# Reading the interface between a minibinder and a GFA family protein

The starting design was an 85-residue minibinder that laid its first helix and fourth strand against a GFA family protein from Cohaesibacter. Every structure and outcome here comes from computation rather than measurement.

Target sequence: MKEDQRERLSGTCLCGAVAFGVSGTIAGFYLCHCHRCQKASGSAHGANLFIKDGAVDWLSGQEHVKSYQLPDSNNARSFCSCCGSPLPHFHEAIGQWQIPAGSLDTPITRAPDAQIFVASRPDWSEKRDTVRCFDALPE

Starting binder: MSEQERKVKNLAKVIMMIIGAEMNEETEKRYEKIMKEVYEELKPGQEVSVILDKGVEFYFRKKEDNTVEIFSKDGDEEILLAIVN

In silico complex, binder last:
């Protein structure tokens, strides 16, 4: 039963109004470059853990958790109504919780398992590896 | 059965959800059989394809480092759906 290692994770939204706990098995960690994930994240891709056989406990601020589903689509997300931060969302189609990686306070100790819809990647994000890096602010 | 097979199976579920493909037992069993063939028989440099429900065709290509690319085709264009490490 190598894949049955269960995880305990926790996270918060940016403003702190929502706190949550997650339990379950990590079924996958994906970077999705599709245009809908670009719109939803405001970035080149979304980054999400998928949890099977698990639960999300809304430790505080559950009344601020709102969801949006794109009409006629499985594209859906949850967010904090106070600050807009992405939050865990349950996808009934696959029976799994989608956890935005950036919403976690618990360190993620594994690398992404895959990048998907890479053909939709914006040109500016393809050059990321050639951009000059600084440990902090530029000199 | 392997950890890599389980990862690819779950990735396929997520992709099918995203594109709105029909999720049913028959489709899942066919995909599991295909994944087993990809990991057991496909060699670096080789490519295989399968036709799923509604005529959707997925292609699998194994690279020299044994990663697997999953893509579809639209005419002459390849649309990369996933890279499994």
């Amino acid at each position: 039963m190598k894949e049955d290692q269960r995880e305990r994770l926790s996270g918060t939204c940016l403003c702190g109004a929502v706190a949550f706990g997650v339990s379950g098995t990590i079924a996958g960690f994906y970077l999705c470059h599709c245009h809908r994930c670009q719109k939803a994240s405001g970035s080149a891709h979304g980054a999400n853990l998928f949890i099977k056989d698990g639960a999300v406990d809304w430790l505080s601020g559950q009344e601020h958790v709102k969801s949006y589903q794109l009409p006629d689509s499985n594209n859906a997300r949850s967010f904090c109504s106070c600050c807009g931060s992405p939050l865990p969302h349950f996808h009934e189609a696959i029976g799994q919780w989608q956890i935005p990686a950036g919403s976690l306070d618990t360190p993620i100790t594994r690398a992404p398992d895959a990048q998907i819809f890479v053909a939709s990647r914006p040109d500016w994000s393809e050059k990321r590896d050639t951009v000059r890096c600084f440990d902090a602010l530029p000199e | 059965m392997s950890e890599q097979e389980r990862k690819v199976k779950n990735l396929a579920k997520v992709i099918m959800m995203i594109i709105g493909a029909e999720m049913n037992e028959e489709t899942e069993k066919r995909y599991e059989k295909i994944m087993k063939e990809v990991y057991e028989e496909l060699k670096p440099g080789q490519e295989v394809s399968v036709i799923l429900d509604k005529g959707v065709e997925f292609y699998f290509r194994k690279k020299e480092d044994n990663t697997v690319e999953i893509f579809s085709k639209d005419g002459d264009e390849e649309i990369l759906l996933a890279i499994v490490n």

Along the binder's helix, L11, V14, I15, I18 and I19 covered a hydrophobic surface that included the target's Y30, F50, I116 and F117, while R6 and K7 formed salt bridges with target E3 and D113. In the strand, binder L81 and I83 made backbone hydrogen bonds with target F117 and Q115.

## The helix face and the neighboring strand

Trial 1 was V14L/I19W/A82W, and its predicted effect on affinity was detrimental. Binder V14 had rested on target Y30 and F50, I19 on target F117, and A82 on target I116. The variant could not be placed reliably. Larger side chains may have crowded the interface, though no single edit can be blamed.

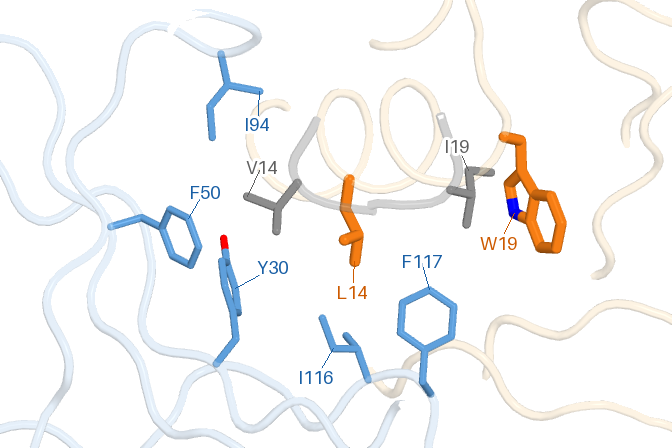
V14L and I19W laid onto the earlier pose, with old side chains gray, new ones orange, and target Y30, F50, I116 and F117 blue. Throughout, dashed lines are the polar contacts of just the one model drawn; the text goes by what most predictions agree on, which may be fewer bonds.

As I read the prediction, L80M in trial 2 was a non-event for binding. Methionine, similarly sized and hydrophobic, kept leucine's contact with target V118. Elsewhere, binder I15 reached target F117, while binder I83 lost its backbone bond to target Q115.

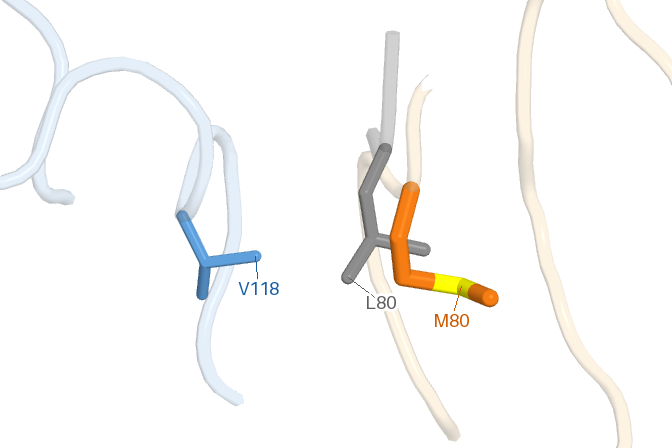
L80M beside target V118.

For the binder carrying I19K in trial 3, modelled association was disfavored relative to the current lead. Isoleucine had leaned on target F117, and with lysine no dependable pose emerged. A charged side chain probably suited that aromatic patch less well.

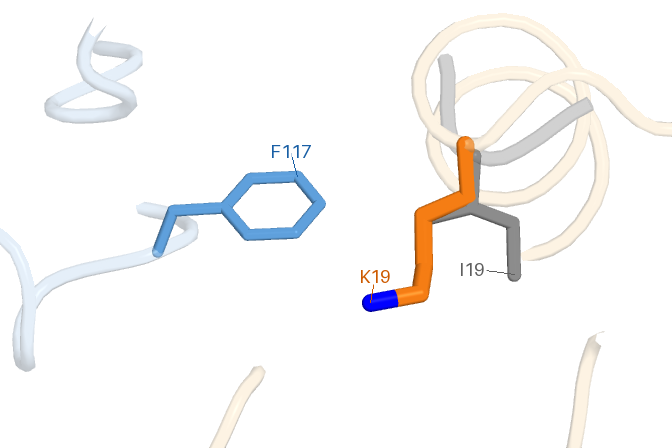
I19K beside target F117.

In trial 4, the expected effect of M17N on affinity was harmful. Methionine had nestled among target N74, H91, A93 and I94, its backbone hydrogen-bonding to N74. The variant's placement was uncertain, but short, polar asparagine plausibly could not replace that packing. The starting design remained the current lead.

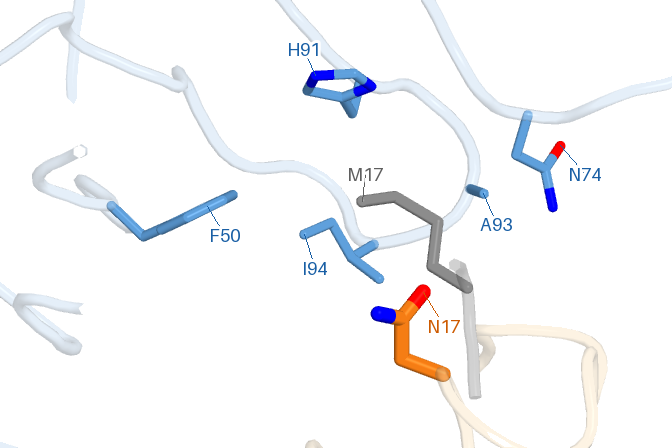
M17N laid onto the earlier pose, near target N74, H91, A93 and I94.

## The strand's end and the middle of the helix

The way I see it, K13F/I83F/N85Y in trial 5 was a large predicted gain for binding. Binder K13 had only grazed target I94 and Q96, whereas F13 lay against target Y30. Binder F83 kept the backbone bond to target Q115 and added packing against Q115 and V118. Binder N85 had hardly reached the target, but Y85 paired its backbone with target D113, lay along D113, A114 and Q115, and hydrogen-bonded to Q115.

The pose shifted too, and binder R6 took over from K7 in the salt bridge with target D113. Longer strand pairing and broader aromatic contact may explain the gain, but the edits share the credit. This became the current lead.

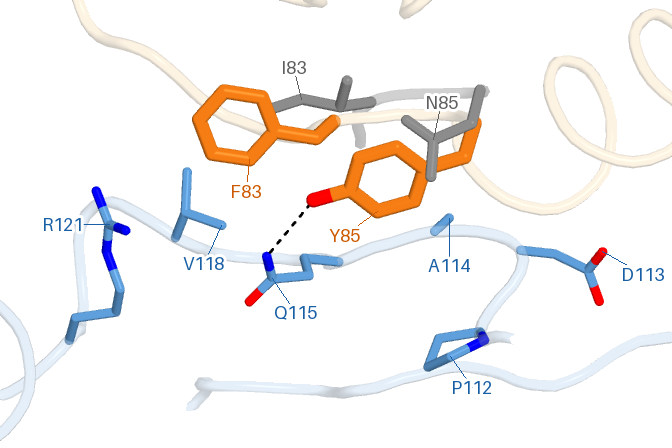
I83F and N85Y with target D113, A114, Q115 and V118.

With F13M/V14A/L81A in trial 6, computed association was on par with the current lead. Binder positions 13 and 14 largely let go of target Y30 and I116, but binder M17 and A82 picked up those respective contacts, perhaps compensating. Binder A81 kept the bonds to target F117 and V118, which run through the backbone.

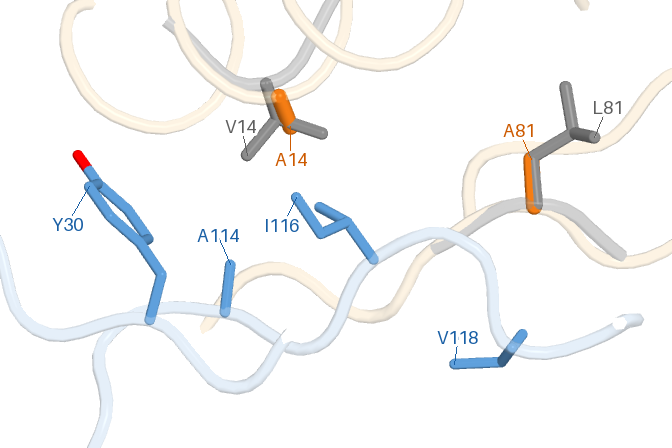
L81A and V14A with target Y30, I116 and V118.

The predicted effect of A82L on affinity in trial 7 was strongly detrimental. Alanine had just brushed target Q115, I116 and V118, and leucine left the binder without a trustworthy pose. Light contact need not mean spare room: a bulky side chain here may push the paired strands apart.

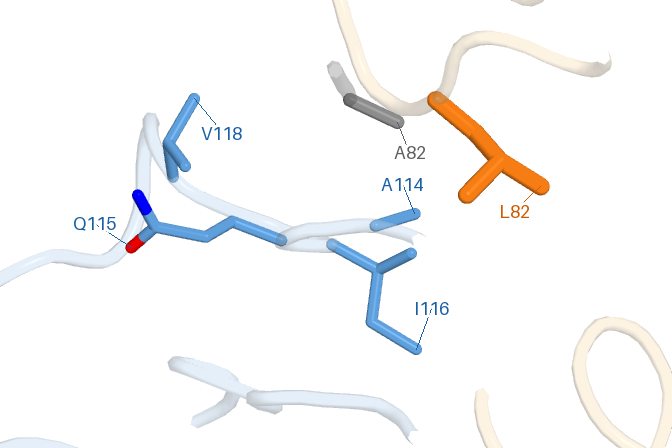
A82L with target Q115, I116 and V118.

I read M17P in trial 8 as making no real difference to predicted binding. Methionine, by now against target I116, gave way to proline against target F117, and binder F13, V14 and I18 gained hydrophobic contacts. Proline usually strains a helix, so the tolerance is surprising. Position 17 may have mattered less since the pose shifted.

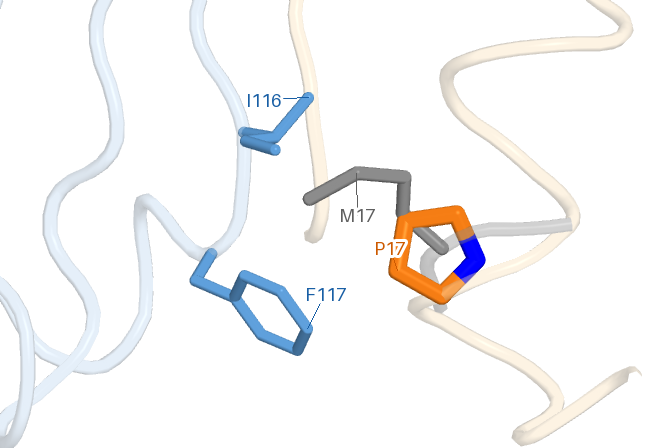
M17P with target I116 and F117.

For the binder carrying N10I in trial 9, modelled association was strongly favored over the current lead. Asparagine had hydrogen-bonded to target Y30 and touched target D113. Isoleucine packed against both, and binder V14 also reached Y30. Covering the tyrosine ring was apparently worth more than a hydrogen bond that water could also supply. The edit was carried forward.

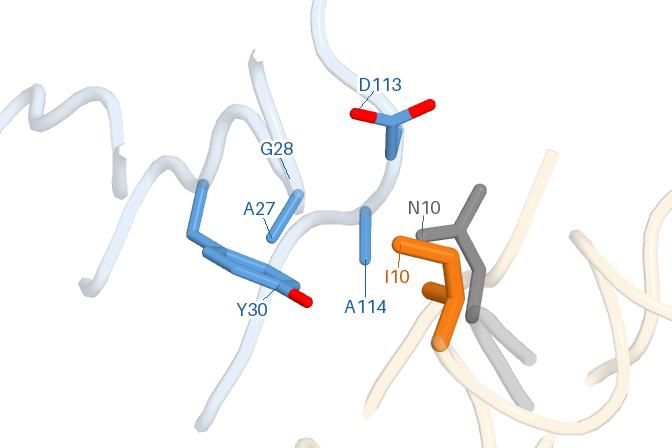
N10I with target Y30 and D113.

## The loop facing target I94

Trial 10 was M23F, and its expected effect on affinity was beneficial. Methionine in this binder loop had touched target N74 and I94, while phenylalanine met only I94. A rigid ring may cover that hydrophobic side chain better, although the contacts alone do not show why. F23 joined the current lead.

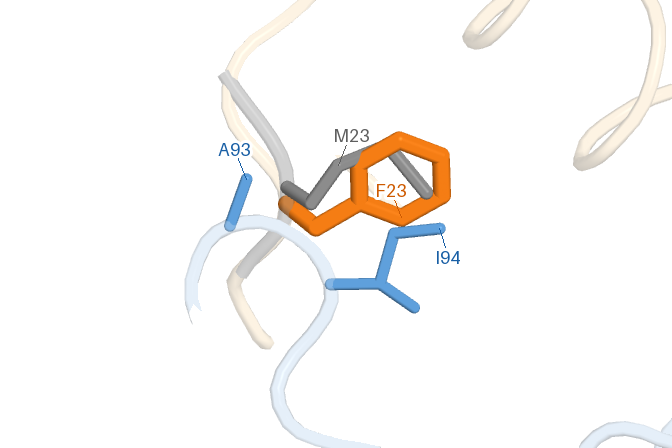
M23F near target A93 and I94, with the old binder laid onto the new pose.

To my eye, F23D in trial 11 was a large loss for predicted binding. Aspartate still touched target I94, but binder F13, which had come to rest on it too, no longer did. Holding a charge against a hydrophobic side chain probably cost hydration with little in return.

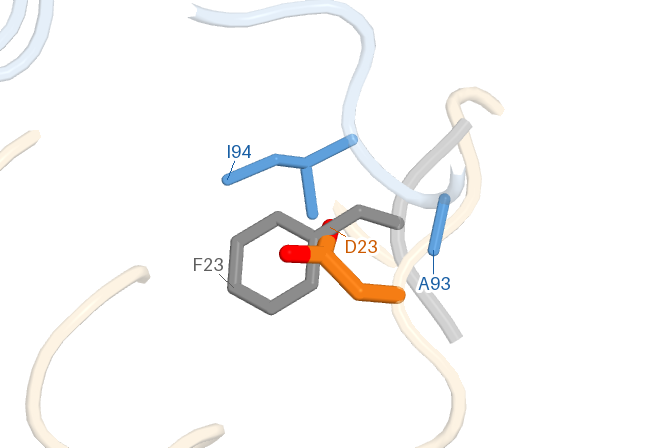
F23D near target A93 and I94.

## Along the strand and across the interface

When L80M was tried again in trial 12, computed association matched that of the current lead. Both side chains sat against target V118, and the backbone bond to target A119 persisted. The swap was thus tolerated in both poses.

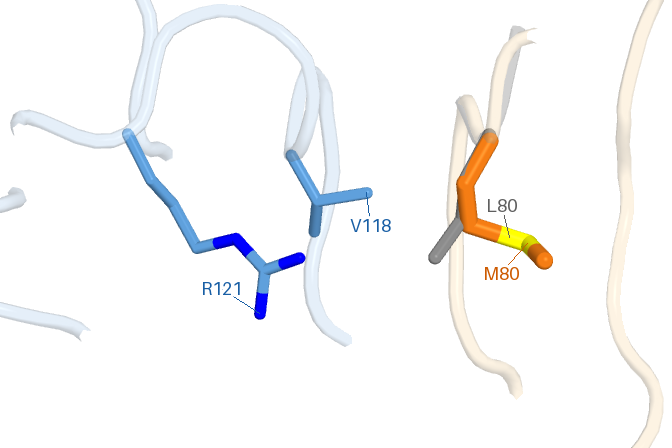
L80M with target V118 and R121.

In trial 13, the predicted effect of F13W/L81M/Y85I on affinity was severely detrimental. Binder W13 stayed on target Y30 and F50 and hydrogen-bonded to Q96, but left I94. Binder M81 and I85 kept their backbone bonds, yet I85 gave up tyrosine's contacts with target A114 and Q115. Either loss could be responsible, and a new salt bridge from binder E28 to target K52 did not make up the difference.

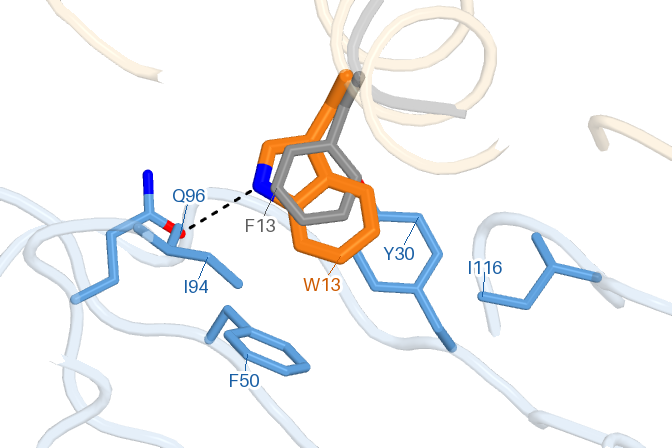
F13W with target Y30, F50, I94 and Q96.

As I see it, F23R/L81K/Y85S in trial 14 was a major loss for modelled binding. Binder R23 put a charged residue against target I94, and binder F13 lost that contact. K81 and S85 preserved the binder's backbone pairing, but serine had none of tyrosine's packing or its bond to target Q115. Pairing alone seems insufficient, though these edits cannot be separated.

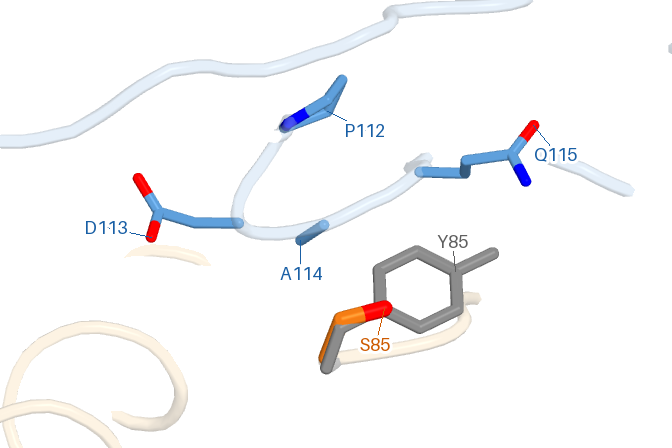
Y85S with target D113, A114 and Q115.

For the binder carrying F83I in trial 15, predicted association was level with the current lead. The backbone bond to target Q115 survived, while packing against target V118 disappeared, as did binder Y85's packing against Q115. This reversion suggests that the ring at 83 was dispensable by this stage.

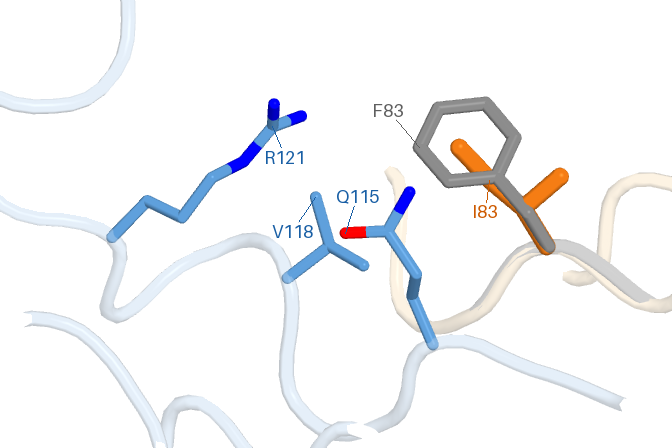
F83I with target Q115 and V118.

Trial 16 combined R6E/I10N/Y85N, and the expected effect on affinity was sharply negative. Binder E6 formed a salt bridge with target R110 but sat near the like-charged D113, arginine's former partner. Binder N10 returned to hydrogen-bonding with target Y30. Binder N85 gained a bond to the backbone of target P112 while losing A114 and Q115. Undoing N10I probably contributed, but the other edits' shares are unknown.

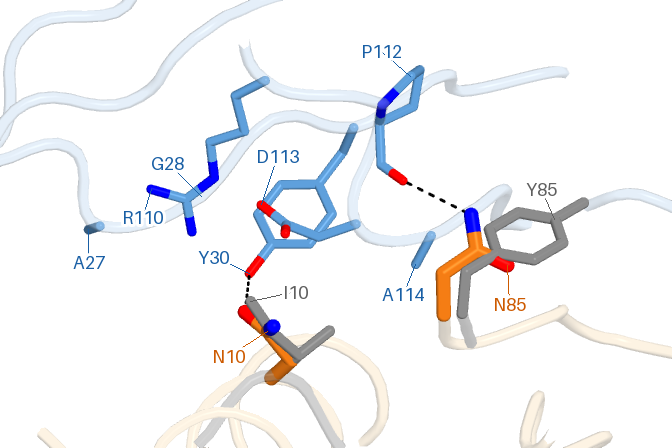
Y85N and I10N with target Y30, P112, D113 and A114.

My reading of F83V in trial 17 is that predicted binding was essentially unchanged. Valine lost contact with target V118 but held the backbone bond to target Q115. Like isoleucine, it favors strands, which may be enough here. The current lead kept F83.

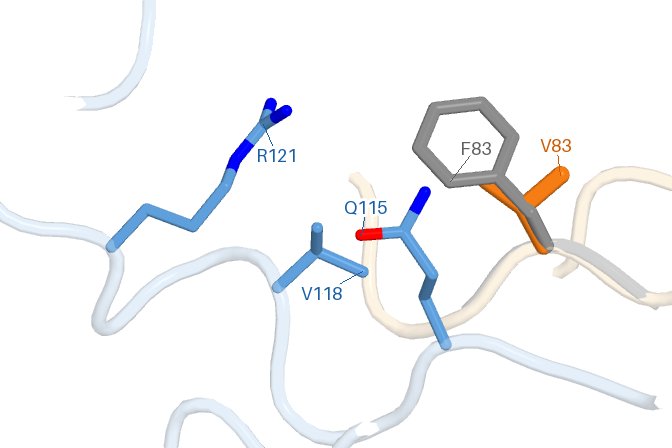
F83V with target Q115 and V118.

## The whole interface

The best design came from trial 10 and carried N10I/K13F/M23F/I83F/N85Y. Its predicted binding was far better than the start's, with a confidently modelled interface.

Final binder: MSEQERKVKILAFVIMMIIGAEFNEETEKRYEKIMKEVYEELKPGQEVSVILDKGVEFYFRKKEDNTVEIFSKDGDEEILLAFVY

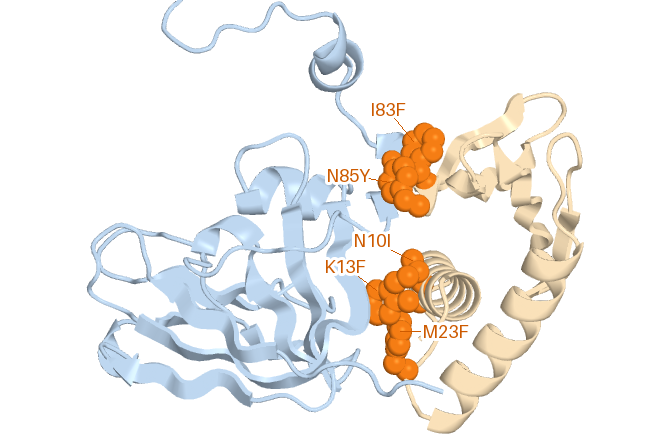
The final complex, with the target pale blue, the binder pale orange, and side chains that differ from the start as orange spheres.

The predictions favor hydrophobic cover over the target's Y30, F50, I94 and I116. The clearest evidence supports isoleucine at binder position 10 and phenylalanine at 23. Binder F13, V14 and M17 complete that surface but tolerated some substitutions, and R6 complements target D113.

They also favor backbone pairing of binder positions 80, 81, 83 and 85 with the target stretch from D113 to A119. The first three accepted other nonpolar side chains. Tyrosine looks preferable at 85, though it was never tested alone, and 82 is best kept small.

The predictions argue against bulk at binder position 82, charge facing target I94 and, at least in the starting pose, asparagine at 17 or lysine at 19. New hydrogen bonds and salt bridges did not rescue variants that gave up packing, so they favor keeping the hydrophobic contacts intact.